Reshaping a nanobody against ribosomal protein uL14c

An arginine sits among the greasy side chains on a face of uL14c, a large ribosomal subunit protein from Psilotum nudum. It offers a binder both a positive charge to pair with and a long stem to lean on. Our binder is a nanobody, numbered sequentially along its chain, as is the target. Every structure and outcome here is computed rather than measured.

The target: MIQPQSYLKVTDNSGARKLMCIRILGTNNCKYANTGDTIIAVVKESVPNMPVKKSEIVRAVIVRTRKEMKRDNGIIIRFDDNAAVVINREGNLKGTRVHGPVDRELWKKNFTKIVSLAPEAF

The starting nanobody: DVQLVESGGGLVQPGGSLRLSCAASGDISSDYLVGWYRQAPGKQRELVATIIDDTDIVYADSVKGRFTISRDNAKNTVYLQMNSLRPEDTAVYYCNADNIESTSSDANYWGQGTLVTVSS

Predicted complex (target, then binder):
Amino acid sequence: MIQPQSYLKVTDNSGARKLMCIRILGTNNCKYANTGDTIIAVVKESVPNMPVKKSEIVRAVIVRTRKEMKRDNGIIIRFDDNAAVVINREGNLKGTRVHGPVDRELWKKNFTKIVSLAPEAF
Amino acid sequence: DVQLVESGGGLVQPGGSLRLSCAASGDISSDYLVGWYRQAPGKQRELVATIIDDTDIVYADSVKGRFTISRDNAKNTVYLQMNSLRPEDTAVYYCNADNIESTSSDANYWGQGTLVTVSS
Repeated sequence: MIQPQSYLKVTDNSGARKLMCIRILGTNNCKYANTGDTIIAVVKESVPNMPVKKSEIVRAVIVRTRKEMKRDNGIIIRFDDNAAVVINREGNLKGTRVHGPVDRELWKKNFTKIVSLAPEAF
Repeated sequence: DVQLVESGGGLVQPGGSLRLSCAASGDISSDYLVGWYRQAPGKQRELVATIIDDTDIVYADSVKGRFTISRDNAKNTVYLQMNSLRPEDTAVYYCNADNIESTSSDANYWGQGTLVTVSS
């Protein structure tokens, strides 16, 4: 479950490697964040000489989670980690590539760019 | 528009304490991520501590257990209590307030900074 203080892997090429969730954005007052939710996070690890830097506060979209989810066809799916991609304030990706699988439910939530950049969507 | 004014910086010996204040000219009691950043000479600005809604507090690992962020909503003021100060804490400390529900870059405000020097 993703909540404030949870750590997430970054799966884009923005320069961030690890995030810590500070707050879950939106009107739902949900205690936990899921795929497609936007969070405010602090960058805990980063790659040198890239736009996103350690200790920067960023917005990110969750692209996969460890939580088991039942799909419409009855298949239960979960991912091996919790991961996100970094976005700007306007909701646009900061990176140009997405690595690893993303949850295809992102397509339904109008994150088609993220899905198109990912090598796989489940 | 929000204006932020920091105060409380100064020269202190290692092991000493300082309390920084950030007074805001506008209401920052909700929807703002409010925090302290610092920038040492020749280094990039880094997060020190943040607070939102009085309950969601984050500290940099280097200051955990030594620094405490707090706020007084009646005074529209955010504080940073700095204890057990070390020479590596020497920096200009900046207050920041960012309306995290806004999509506008104009909703992110910075103070002018207050200098903290920790030297024997």

Each mutant is built on the best nanobody so far, the incumbent, and compared with it.

We begin with valine 58 to phenylalanine in CDR2, where the valine rests on target Met20 and Ile22. The mutation is predicted to make a better binder. The ring keeps those partners and reaches target Val42, probably covering more of the hydrophobic patch, while binder Asp56 gains a salt bridge to target Arg23. Phe58 is carried forward.

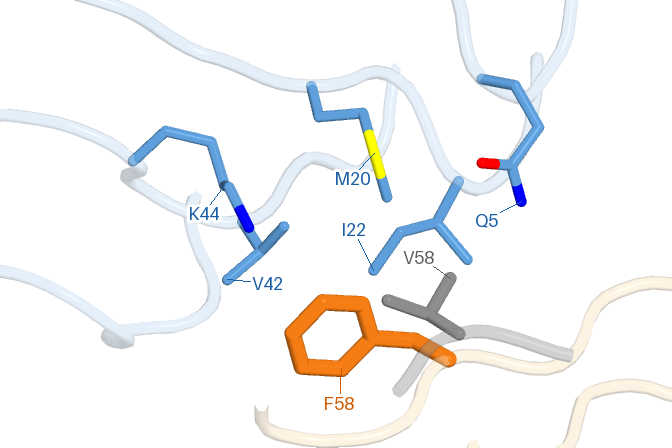
Valine 58 to phenylalanine near target Met20, Ile22 and Val42, with the old side chain gray, the new one orange and the target blue. These views use one predicted model apiece and draw its polar contacts as dashes; some don't hold up in repeat predictions, and the text doesn't count them.

Next come isoleucine 52 to tyrosine, aspartate 56 to valine and aspartate 98 to serine. Ile52 leans on target Arg23, while the aspartates pair with target Arg23 and Arg89, respectively. Predicted association is strongly disfavored relative to the incumbent. No reliable pose emerges. Stripping acids that face arginines is a plausible cause, though the mutations cannot be separated.

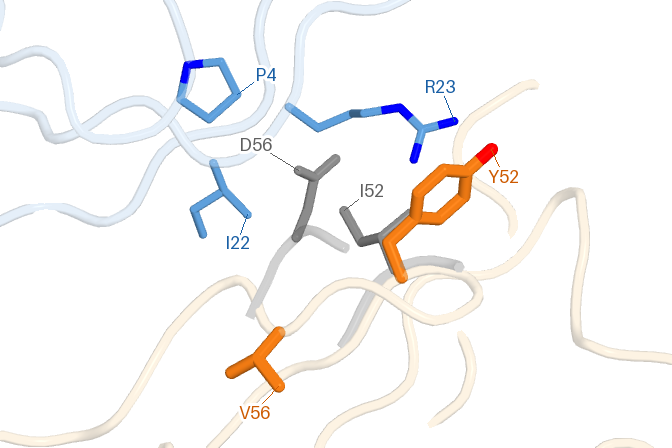
Isoleucine 52 to tyrosine and aspartate 56 to valine, overlaid on the earlier pose near target Ile22 and Arg23.

Aspartate 56 to threonine revisits that bridge to target Arg23, alongside isoleucine 100 to valine, at a CDR3 position touching target Leu25, Ile40 and Arg59. This mutant is expected to grip much more tightly. Thr56 settles on target Ile22, Val100 keeps the isoleucine's contacts, and binder Asp31 now pairs with target Arg23. Small branched side chains may suit both spots, and both join the incumbent.

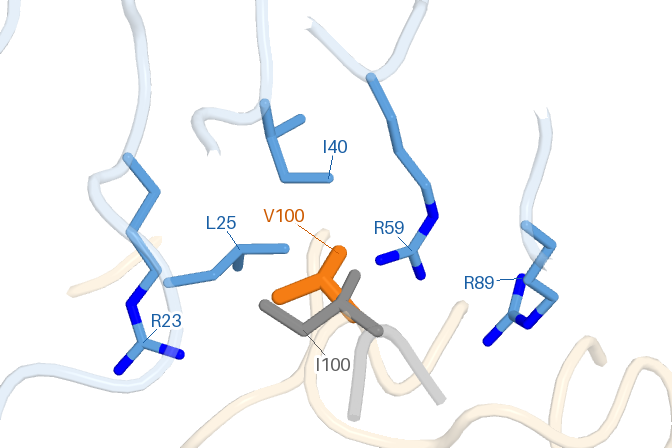
Isoleucine 100 to valine among target Leu25, Ile40 and Arg59.

Aspartate 53 to phenylalanine replaces another CDR2 acid paired with target Arg23. Computed affinity falls sharply. The ring finds no lasting partner, and binder Leu33, Thr56 and Ser104 lose contacts too. The salt bridge has apparently been traded for nothing.

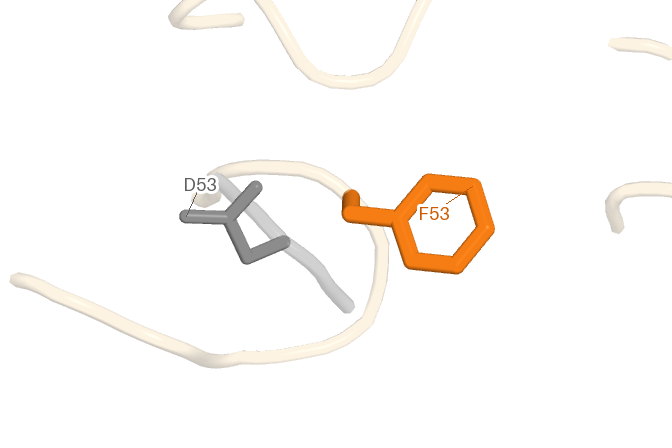
Aspartate 53 to phenylalanine, with the old binder overlaid on the new pose and no target residue near enough to draw.

Now take aspartate 53 to tyrosine, glutamate 101 to glutamine and serine 105 to lysine. Both acids pair with target Arg23, and Glu101 also touches target Leu25 and hydrogen bonds to the Gly26 backbone. Ser105 grazes target Arg89. The combination badly hurts predicted binding. Tyr53 finds no stable contact, Gln101 keeps only the backbone bond, and Lys105 merely brushes target Arg89 and Glu90. The lost bridges seem to go uncompensated.

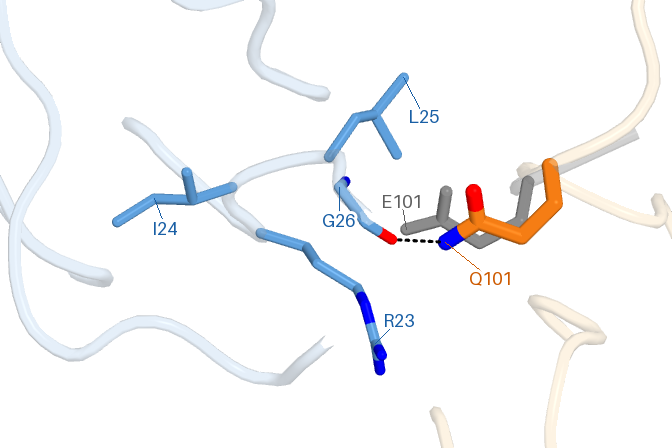
Glutamate 101 to glutamine beside target Arg23, Leu25 and Gly26.

Threonine 56 to asparagine and valine 100 to isoleucine alter the residues lying on target Ile22 and on target Leu25 and Ile40, respectively. The prediction flags a large affinity loss. Asn56 hydrogen bonds to the target's Ile22 backbone, Ile100 additionally reaches target Arg23, and binder Glu101 slips off target Leu25. The larger residue at 100 may crowd its neighbor, though Asn56 could share the blame.

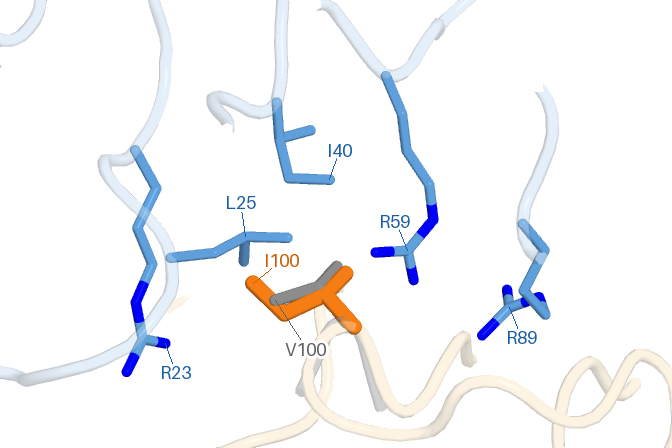
Valine 100 to isoleucine near target Arg23, Leu25 and Ile40.

Threonine 50 to asparagine, at a position with no regular target contact, now accompanies aspartate 53 to tyrosine and glutamate 101 to glutamine, again replacing acids paired with target Arg23. The result is predicted to be a better binder, and all three mutations stay.

The pose shifts. Tyr53 lies against target Ile22, Arg23 and Ile40, Gln101 holds target Leu25 and the Gly26 backbone, and binder Ile52 and Thr56 move onto target Ile57. Packing seems to replace charge pairing around the arginine. The same tyrosine and glutamine fared badly with Lys105 and without Asn50, so context matters. Asn50 only skims target Ile57, which does little to explain the shift.

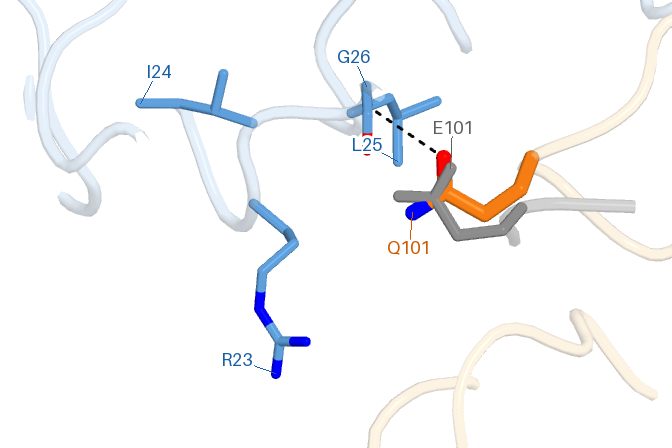
Glutamate 101 to glutamine with target Arg23, Leu25 and Gly26.

Leucine 33 to phenylalanine changes a CDR1 contact with target Ile57, while tyrosine 53 to phenylalanine removes the hydroxyl from the ring on target Ile22, Arg23 and Ile40. Association is strongly disfavored in the model. Phe53 keeps the same partners, and Phe33 spreads onto target Ile40 and Arg59 as binder Val100 loses its packing on the latter. Phe33 may be intruding, or the hydroxyl may matter.

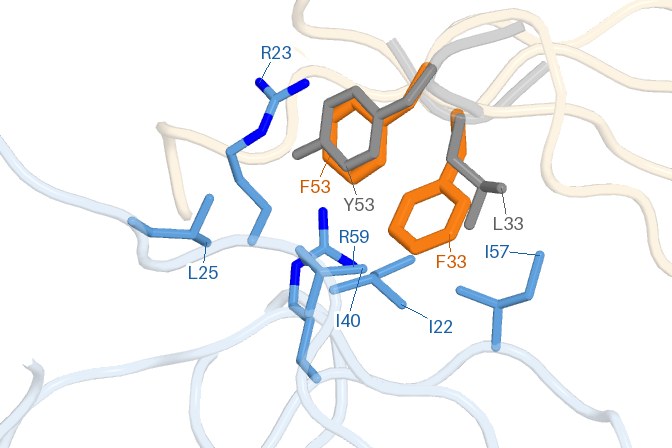
Leucine 33 to phenylalanine and tyrosine 53 to phenylalanine near target Ile22, Arg23, Ile40, Ile57 and Arg59.

Asparagine 50 to phenylalanine puts a ring where the binder only skims target Ile57. The expected grip is far looser. Phe50 does contact target Ile22 and Ile57, but the pose moves, taking binder Tyr53 off target Ile22 and Ile40, and binder Ile52 off target Ile57. The ring probably wins its place at its neighbors' expense.

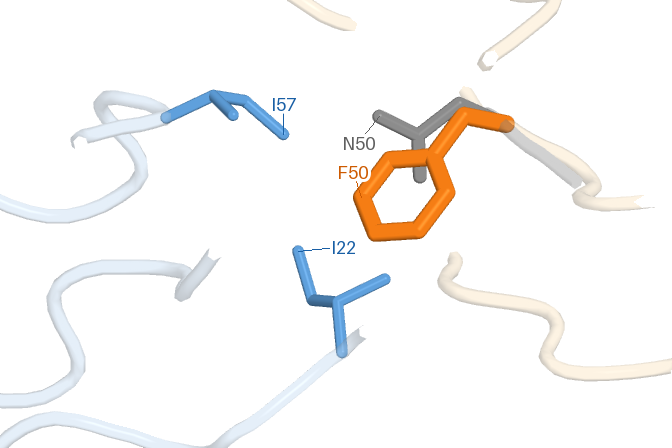
Asparagine 50 to phenylalanine near target Ile22 and Ile57, with the old binder overlaid on the new pose.

Leucine 33 to valine, valine 100 to phenylalanine and serine 105 to arginine arrive together. Leu33 touches target Ile57, Val100 nestles against target Leu25, Ile40 and Arg59, and Ser105 grazes target Arg89. Computed affinity drops steeply, with no trustworthy pose. An oversized ring, a shortened contact or a positive charge near an arginine could each be responsible.

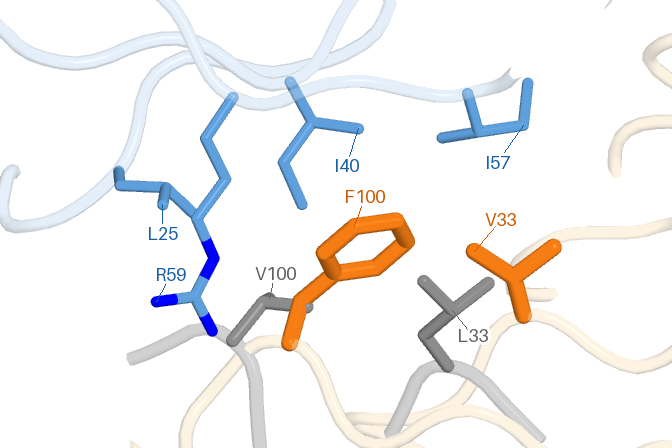
Valine 100 to phenylalanine and leucine 33 to valine with target Leu25, Ile40, Ile57 and Arg59.

Consider aspartate 31 to tryptophan, where the CDR1 acid now only brushes target Arg23. It greatly hurts predicted binding, and the complex cannot be placed with confidence. So faint a contact explains little, but the indole may not fit, or a nearby negative charge may help.

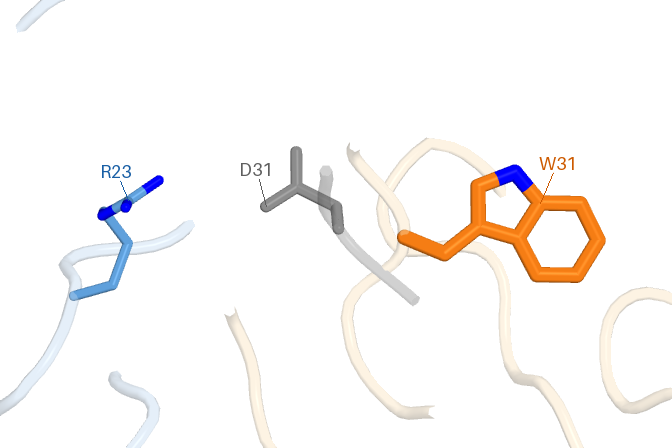
Aspartate 31 to tryptophan, overlaid on the earlier pose beside target Arg23.

Valine 100 to isoleucine, this time alone, adds a carbon against target Leu25, Ile40 and Arg59. The prediction flags an affinity loss. Ile100 gives up target Arg59, while binder Tyr53 loses target Ile40 and binder Gln101 loses target Leu25. Binder Asp31 regains its bridge to target Arg23, evidently without making up the difference. The space appears sized for valine, consistent with every other mutant at this position.

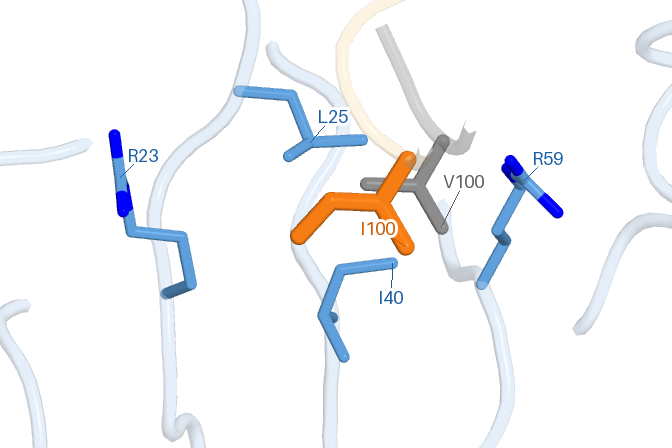
Valine 100 to isoleucine among target Arg23, Leu25, Ile40 and Arg59.

Asparagine 108 to tyrosine enlarges a CDR3 residue resting on target Arg89. Predicted binding is essentially unchanged. The tyrosine rests on the same arginine, suggesting room for a ring but little to gain. The incumbent keeps Asn108.

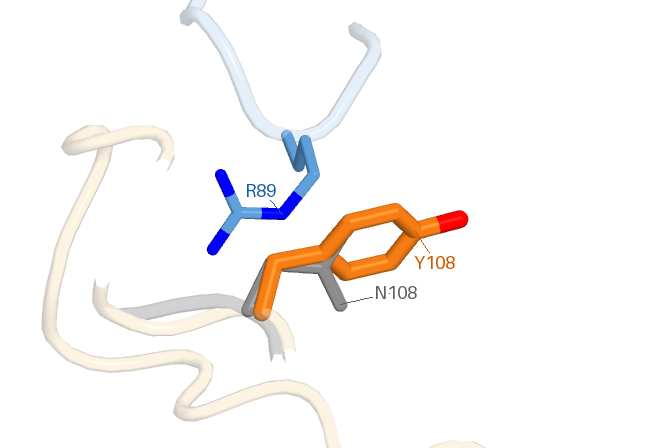
Asparagine 108 to tyrosine beside target Arg89.

Then come tyrosine 53 to aspartate, phenylalanine 58 to tyrosine and asparagine 108 to glutamate. Tyr53 covers target Ile22, Arg23 and Ile40, Phe58 now lies along target Ser55, Glu56 and Ile57, and Asn108 meets target Arg89. Modelled association is heavily disfavored. In a shifted pose, Asp53 scarcely reaches target Arg23, Tyr58 retains only target Ser55, and Glu108 has no consistent partner. Lost packing is the likely cost, and neither new acid forms a salt bridge.

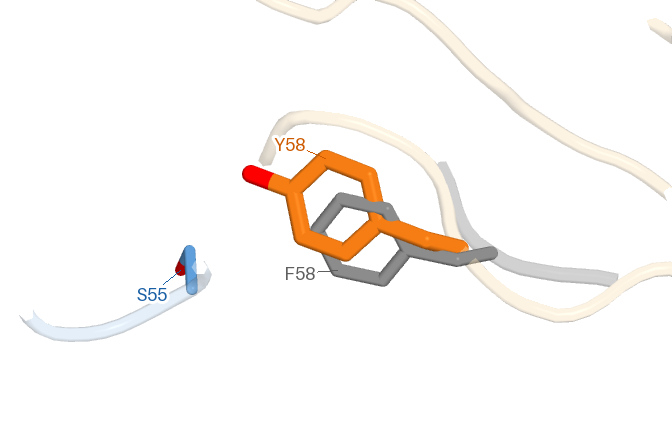
Phenylalanine 58 to tyrosine near target Ser55, with the old binder overlaid on the new pose.

Aspartate 31 to glutamate lengthens the acid brushing target Arg23, and isoleucine 52 to valine trims a contact with target Ile57. The mutant is expected to hold on far more weakly. It has no dependable pose, so the cause is unclear, though even conservative mutations could upset a close fit.

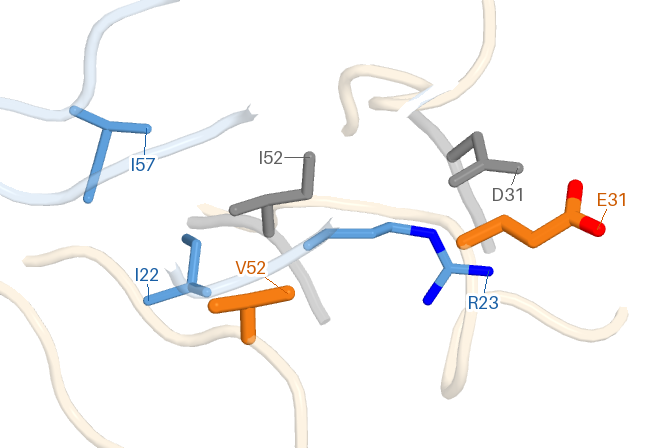
Isoleucine 52 to valine and aspartate 31 to glutamate near target Ile22, Arg23 and Ile57.

Aspartate 98 to tyrosine replaces the CDR3 acid that bridges target Arg59 and Arg89. Computed affinity falls sharply, and no convincing pose remains. A bulky neutral ring cannot offset those positive charges, suggesting that the aspartate anchors the loop.

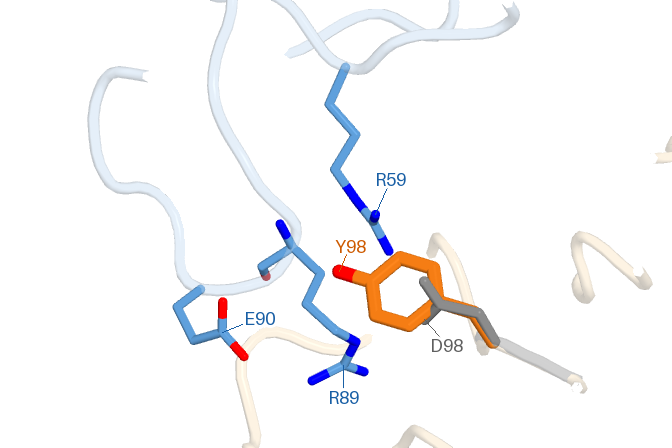
Aspartate 98 to tyrosine, overlaid on the earlier pose near target Arg59, Arg89 and Glu90.

The best design overall carries Asn50, Tyr53, Thr56, Phe58, Val100 and Gln101. It has a confidently modelled interface and is predicted to bind far better than the starting nanobody.

Its sequence: DVQLVESGGGLVQPGGSLRLSCAASGDISSDYLVGWYRQAPGKQRELVANIIYDTTIFYADSVKGRFTISRDNAKNTVYLQMNSLRPEDTAVYYCNADNVQSTSSDANYWGQGTLVTVSS

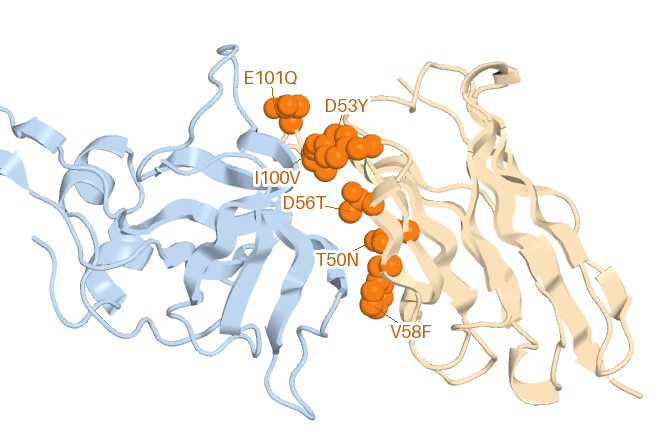
The final complex, with the target pale blue, the binder pale orange and side chains that differ from the start as orange spheres.

For this target, the predictions favor closely fitted packing beside a charged anchor. Binder Leu33, Ile52, Thr56 and Phe58 gather around target Ile57. A valine at binder position 100 fits against target Leu25, Ile40 and Arg59, with Gln101 bonding to the target's Gly26 backbone. Binder Asp98 supplies the negative charge for target Arg59 and Arg89. Target Arg23 accepts either acids or, in the right pose, a tyrosine at binder position 53 that also covers target Ile22 and Ile40.

The predictions discourage anything larger than valine at binder position 100, bulky rings at 31, 50 or 98, and giving up a salt bridge without packing to replace it. Positive residues at 105 appear only in poorly faring combinations, so they are suspect but untested alone. Above all, a new contact seems worthwhile only when the design as a whole fits better for it.